Q: What is the starting design, and how does it sit?
The target, a DUF2958 domain-containing protein from Anaerolineae: MDMLAQVKFFTPDSNWTWYATKFDGQDIFFGLVAGLEVELGYFSLSELQEVRGPWGLPIERDLHFEPQTLRVLIKKHKHERLRQISCSKLKMK
The binder, a nanobody: DVQLQASGGGSVQAGGSLRLSCVASQNISLSSITGWYRQVPGSQRERVALIIGSLTQYAGSVEGRFTISRDNAKNSIYLQMNNLKPEDSAVYYCRATQRGTYWGQGTQVTVSS

Here is the predicted structure of the unmutated complex.
């Protein structure tokens, strides 16, 4: 079953992104978390509201996010992660 | 589901240090936000520190004095508290999210002048 992410949250001063497909009506989302890893999981709205990035900026909701399947989003973020790993291994010599 | 056991509290004099520990009954995902909160009677529970992956965030009143860390092999979350002040006296609770929000039972920290 292709779950559709309806909401995206992101760190404006870091590289963490959350995509939500389900919400329990109170505090808990289920969706995709793209940070150190790219994985499905549960995350708390109240904690997202409290977290601040390294420059003190709050997490924001992407008001321009168009709903997208988790499969597409996983592929996007895993490709970007692999590209970043490849760049970090390049050495000038 | 997930049980959290907090420990390490106690009484210290101002300027002292304590290390809090929180052991989870099962693995907590690397993508899960975990943290420490504290509560003084008559007040709301307040965030002290959060950790998600390698990113840490601290309440301004403890920044530079407290350090949160996580040991995934031991299913444990720690709070190293240095240069303690009387206003740090509270019950400290650890928190994790895994299919729901889970709280430890709390551990009392008392800092004397």
């Amino acid at each position: 079953m292709d779950m559709l992410a309806q909401v995206k949250f992101f760190t404006p001063d870091s590289n963490w992104t959350w995509y939500a497909t389900k919400f329990d009506g109170q505090d808990i989302f289920f969706g995709l978390v793209a940070g150190l890893e790219v994985e499905l999981g549960y995350f708390s709205l109240s904690e997202l509201q409290e977290v601040r990035g390294p420059w003190g900026l709050p997490i924001e909701r992407d008001l321009h996010f168009e709903p997208q399947t988790l499969r597409v989003l996983i592929k996007k973020h895993k490709h970007e992660r692999l590209r970043q790993i490849s760049c970090s291994k390049l050495k000038m010599k | 589901d997930v049980q959290l056991q907090a420990s390490g509290g106690g009484s210290v004099q101002a300027g002292g240090s304590l290390r809090l520990s929180c052991v989870a009954s099962q693995n907590i995902s690397l993508s899960s936000i975990t943290g420490w909160y504290r509560q003084v009677p008559g007040s709301q529970r307040e965030r002290v520190a959060l950790i998600i992956g390698s990113l840490t965030q601290y309440a301004g009143s403890v920044e530079g004095r407290f350090t949160i860390s996580r040991d995934n092999a031991k299913n444990s979350i720690y709070l190293q508290m240095n240069n303690l002040k009387p206003e740090d006296s509270a019950v400290y609770y650890c928190r994790a999210t895994q299919r729901g929000t889970y709280w430890g039972q709390g551990t009392q920290v008392t800092v004397s002048s």

A: All structures and binding effects here are computed, not measured. Numbering is sequential along each chain, not an antibody scheme. In CDR1, S29 and S31 hydrogen-bond to target E39. In CDR2, L50, I52 and Q57 lie against target V51, W16 and R52, respectively. In CDR3, R95 forms salt bridges with target D27 and E47, while T97 rests on target Y42 and F43.

Q: What does S31K+I33V+Q57D do?

A: It is expected to hurt badly. The mutant has no reliable pose, so the fate of S31's hydrogen bond, I33's contact with target E47 and Q57's with target R52 is unknown.

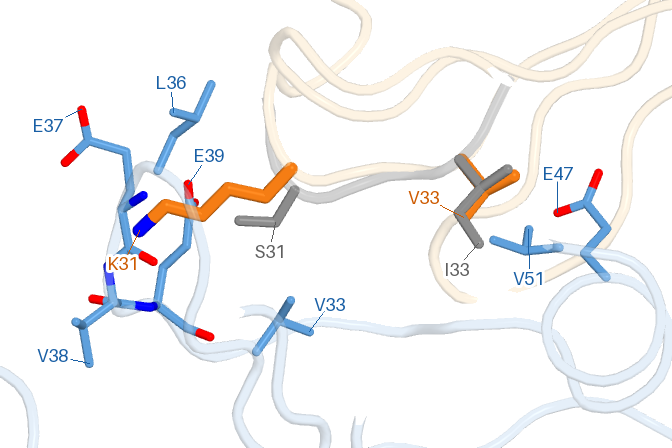
S31K+I33V on the earlier pose near target E39 and E47, with old side chains gray, new ones orange and target residues blue. Dashes in these pictures mark polar contacts in a single prediction; the discussion ignores those that don't recur across predictions.

Q: And S32A+G53V+G100T?

A: Computed binding drops steeply, and no credible pose emerges. These binder positions, one in each CDR, have little target contact to lose, so replacing the glycines may instead strain the loops.

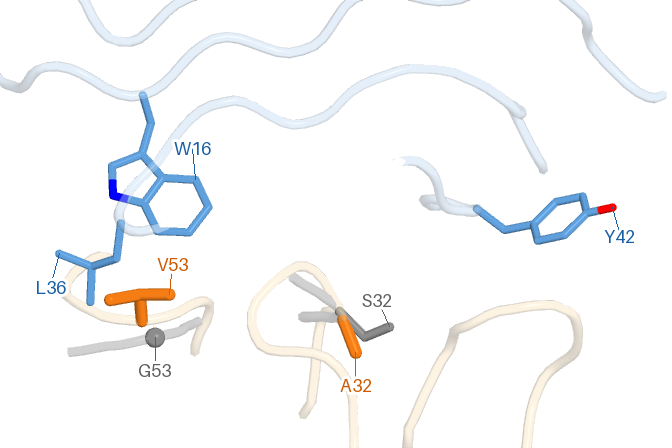
G53V and S32A with target W16, L36 and Y42.

Q: What about S54G?

A: It is expected to help and becomes the incumbent. This CDR2 residue only grazes the target, at L36 before and W16 after. Glycine may let the loop resettle: binder I52 moves from target W16 to E47 and V51, and binder T34 gains a hydrogen bond to target E47.

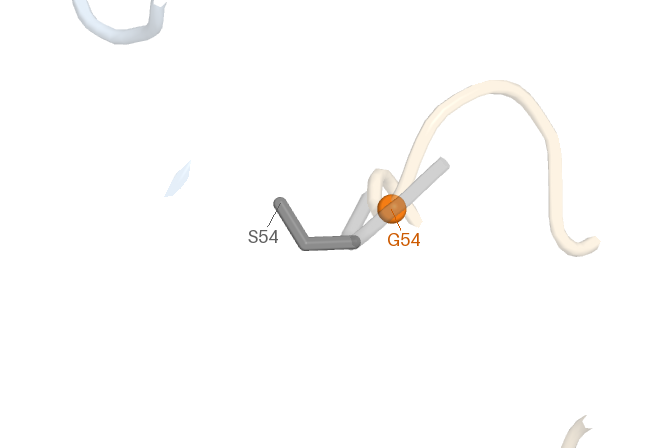
S54G, old binder laid onto the new pose, with no target residue close enough to draw.

Q: How does T97D+R99I fare?

A: It underperforms severely in silico, with no dependable pose. In the incumbent both residues lie on target Y42, and T97 also on I28 and F43. A charge probably suits that nonpolar patch poorly.

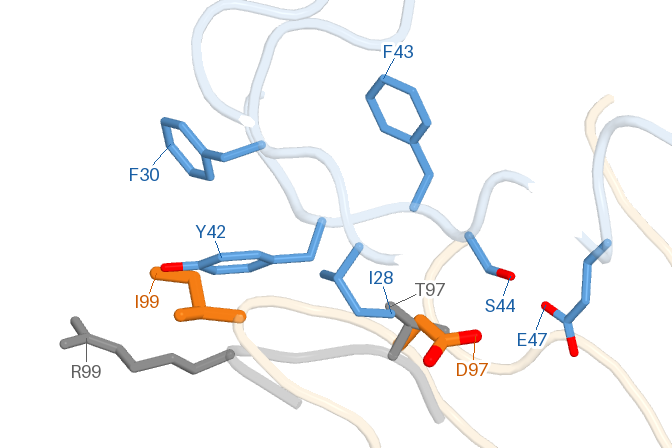
T97D+R99I on the earlier pose, near target I28, Y42 and F43.

Q: And L50I+G54I?

A: The pair is predicted to be very damaging. Binder position 50 trades target E47 for E50, I54 finds no steady partner, and binder G53 loses its backbone hydrogen bond to target W16. Branched side chains may distort CDR2.

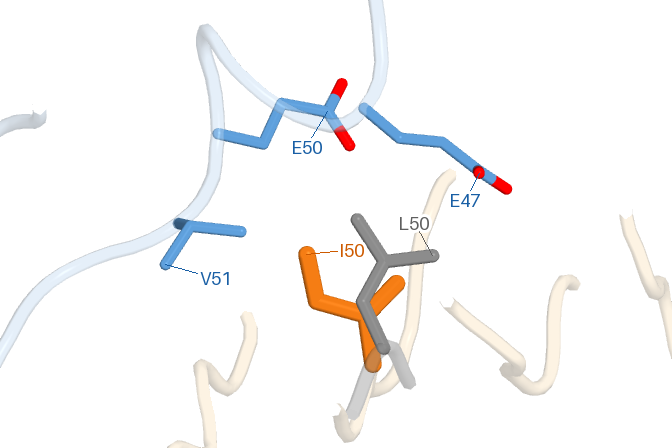
L50I beside target E47, E50 and V51.

Q: What comes of S29K+G53M?

A: Computed binding goes far down. K29 turns a glancing contact with target E39 into a salt bridge, and M53 lies against target W16 and L36. But the pose shifts, and binder T34, L50 and I52 lose target E47, which may outweigh those gains.

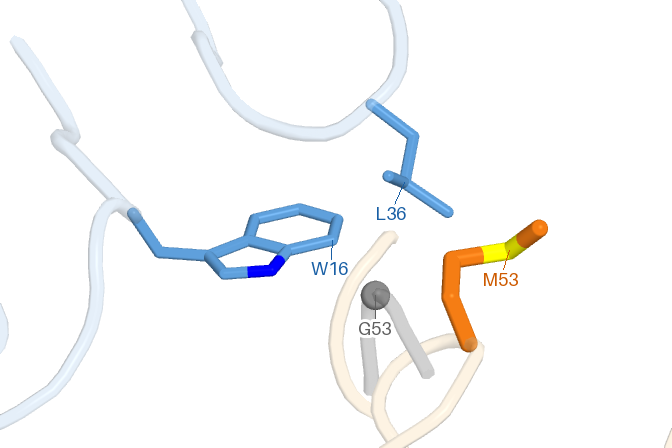
G53M by target W16 and L36, old binder laid onto the new pose.

Q: What about I52D+G54Y+R99Y?

A: It is predicted to impair binding sharply and yields no trustworthy pose. One suspect is aspartate, which replaces a hydrophobic contact with target V51 and could repel target E47.

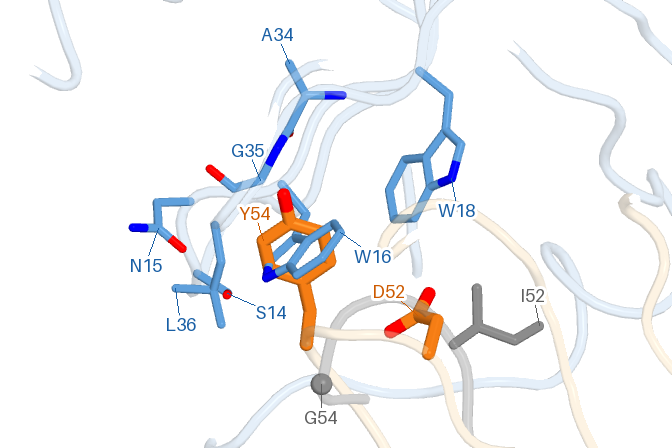
I52D and G54Y on the earlier pose, near target W16, W18 and L36.

Q: And L55I+T97E?

A: This is expected to hurt greatly, leaving the pose uncertain. In the incumbent, L55 nestles among target T11, V51, R52, G53 and I59. Isoleucine may fit there poorly, and glutamate again brings charge to the aromatic patch.

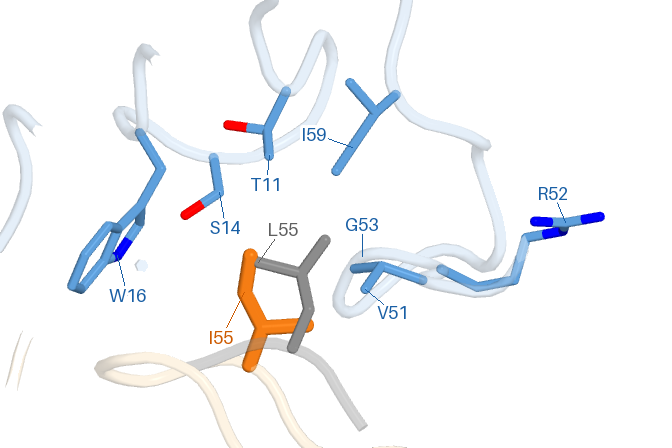
L55I among target T11, V51, R52 and I59.

Q: How about T56K+R99K?

A: It is predicted to be tolerated, with no clear gain, so the incumbent stays. K56 skims target R52 as threonine does, though binder L55 loses some packing. K99 keeps arginine's charge and its contact with target Y42.

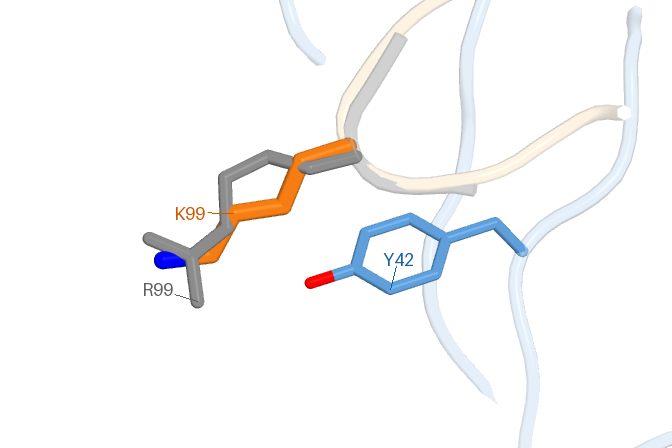
R99K against target Y42.

Q: What does S29V+L55I do?

A: It underperforms by a wide margin in silico. V29 leans more on target E39, but I55 touches only target W16 and V51, and binder L50 loses target E47 and V51. With L55I in both this setback and an earlier one, its branching is suspect.

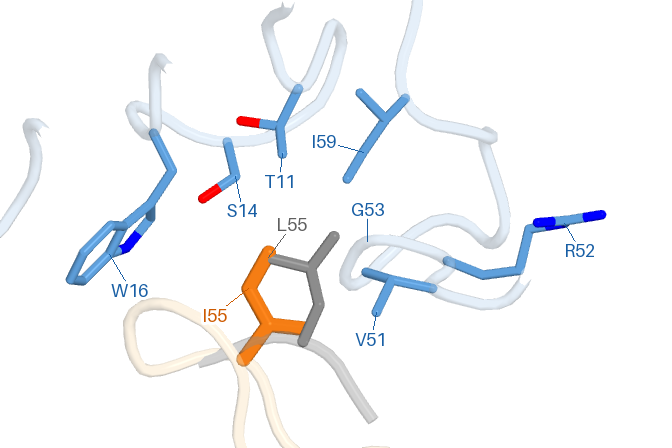
L55I with target W16, V51 and their neighbours.

Q: And S31R+I52T+R99S?

A: Computed binding falls heavily. R31 upgrades the hydrogen bond with target E39 to a salt bridge, T52 keeps target V51 but loses E47, and S99 still touches target Y42. These contacts do not explain so large a drop.

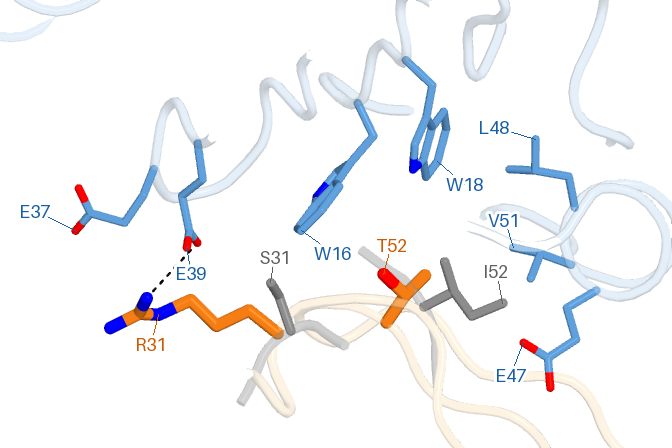
I52T and S31R near target E39, E47 and V51.

Q: What about R99L alone?

A: It is expected to hurt. Leucine only brushes target Y42, and the pose shifts, costing binder T34 and I52 their contacts with target E47. Since lysine is tolerated, a long, positive side chain seems useful here.

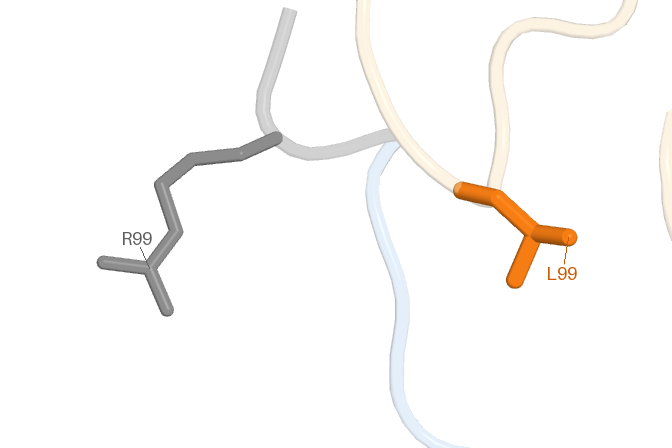
R99L, old binder laid onto the new pose, with no target residue close enough to draw.

Q: And S31N+L55M?

A: It outperforms in silico and becomes the incumbent. N31 keeps the hydrogen bond to target E39, adds others to the backbone of target V33, L36 and E37, and meets target W16. Its amide can both donate and accept, which probably suits exposed backbone. Flexible M55 settles on target W16 and G53, giving up leucine's other partners. The credit cannot be divided.

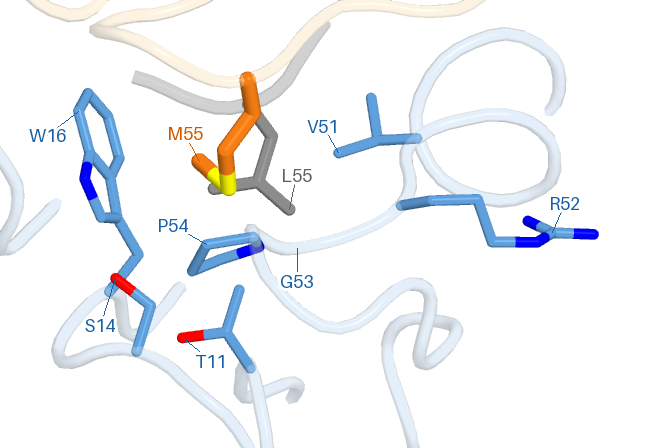
L55M near target W16, G53 and P54.

Q: What follows from S32A+Q98S+T101V?

A: The trio is predicted to be advantageous and is carried forward. Position 32 stays clear of the target. Where Q98 and T101 make only slight contact, S98 pairs backbone to backbone with target Y42 and V101 packs against target I28. Both plausibly secure CDR3.

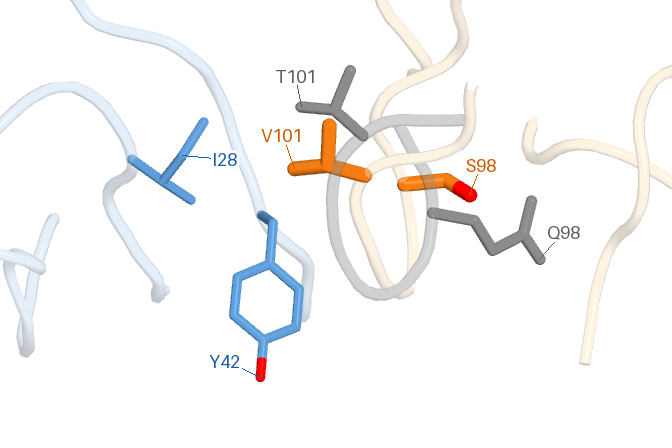
Q98S and T101V with target Y42 and I28.

Q: And N31D+G53F+R99F?

A: It is predicted to be highly damaging, and no convincing pose remains. Aspartate loses asparagine's donor group and brings negative charge near target E37 and E39. Bulk at binder position 53 and the loss of R99 may also contribute.

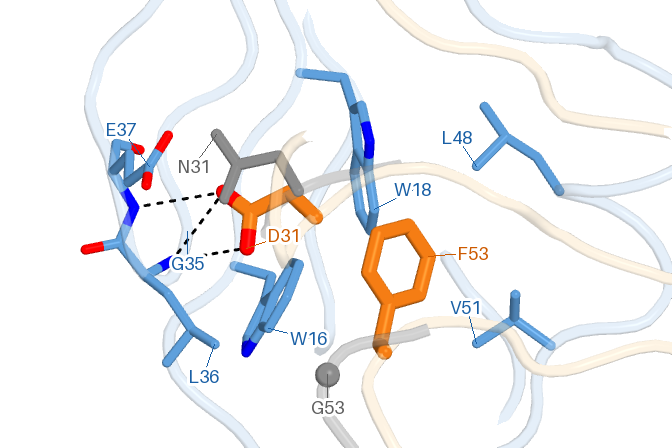
N31D and G53F near target W16, L36 and E37.

Q: How does N31S+I52L+V101T do?

A: Computed binding goes down markedly. S31 bonds to target E39 but loses asparagine's backbone partners, L52 keeps target W16 and W18 but loses V51, and T101 scarcely reaches target I28. Any of these losses could matter.

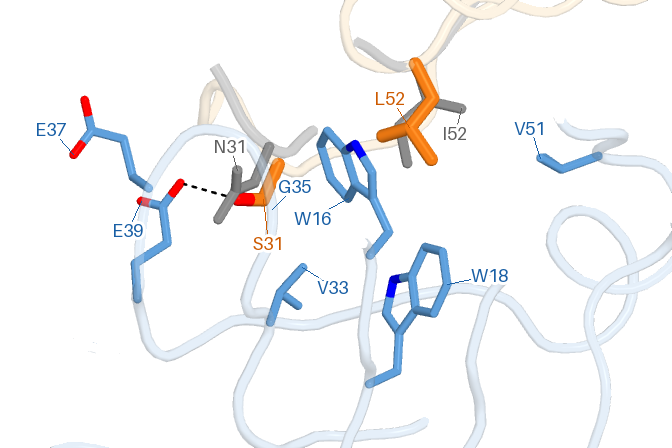
N31S and I52L near target W16, V33, E39 and V51.

Q: What about I33Y+T97V?

A: It is expected to hurt considerably. Y33 keeps target E47 and L48 and adds F43, S44 and a hydrogen bond to W18, while V97 retains target Y42 and F43. Binder I52 loses target W18, so the ring may crowd it, but the cause is unclear.

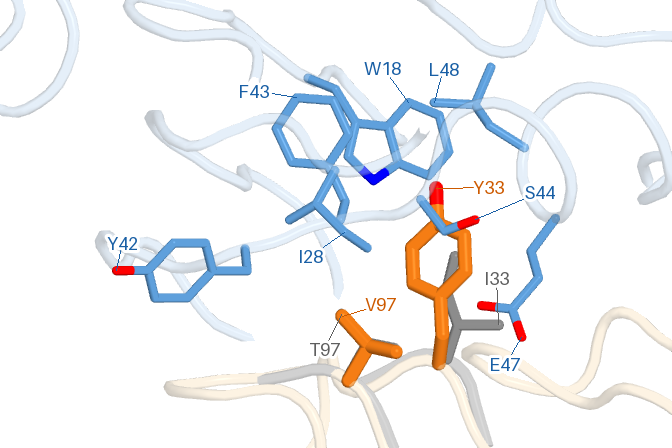
I33Y+T97V among target W18, Y42, F43 and E47.

Q: And I52V+Q57T?

A: It is predicted to improve binding and becomes the incumbent. Smaller V52 gives up target W18 but keeps W16 and V51. T57 stays against target E50 and adds hydrogen bonds to the backbone of target E50 and R52, which may anchor CDR2. Neither replacement is tested alone.

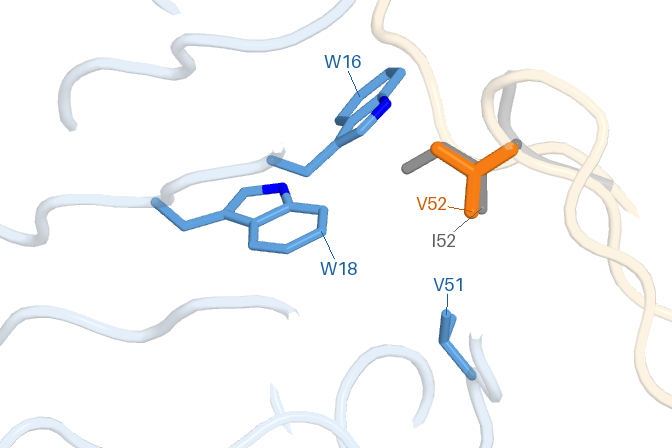
I52V beside target W16, W18 and V51.

Q: Which design comes out best?

A: This incumbent, with S31N+S32A+I52V+S54G+L55M+Q57T+Q98S+T101V. Its predicted binding far exceeds the start's, and its interface is confidently modelled.
Its sequence: DVQLQASGGGSVQAGGSLRLSCVASQNISLNAITGWYRQVPGSQRERVALIVGGMTTYAGSVEGRFTISRDNAKNSIYLQMNNLKPEDSAVYYCRATSRGVYWGQGTQVTVSS

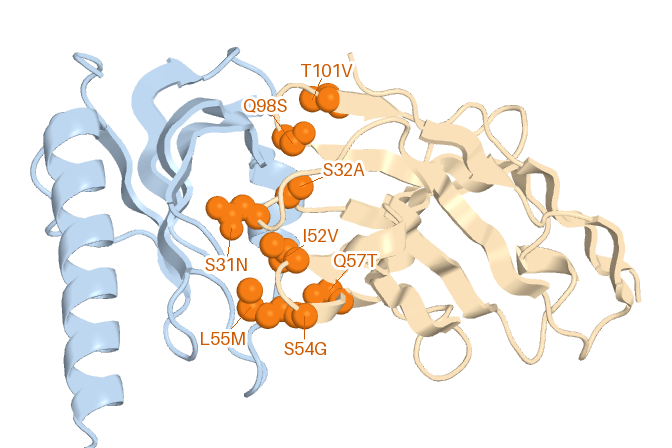
The final complex, target pale blue and binder pale orange, with changed side chains as orange spheres.

Q: What does this target want from a binder?

A: The predictions favor hydrogen bonds to its backbone: from binder N31 to target V33, L36 and E37, from T57 to target E50 and R52, and from S98's backbone to target Y42. They favor modest hydrophobic side chains, with V52 and M55 on target W16 and V51, I33 on target L48, and V101 on target I28. Binder T97 covers target Y42 and F43, while R95, never varied, pairs with target D27 and E47.

On the binder, they favor glycine at 53 and 54 and arginine or lysine at 99. They disfavor charge at 31, 52 and 97, isoleucine at 55, and a large ring at 33, though most of that evidence comes from combined replacements. A new salt bridge to target E39 is not enough to improve predicted binding in either mutant that forms one.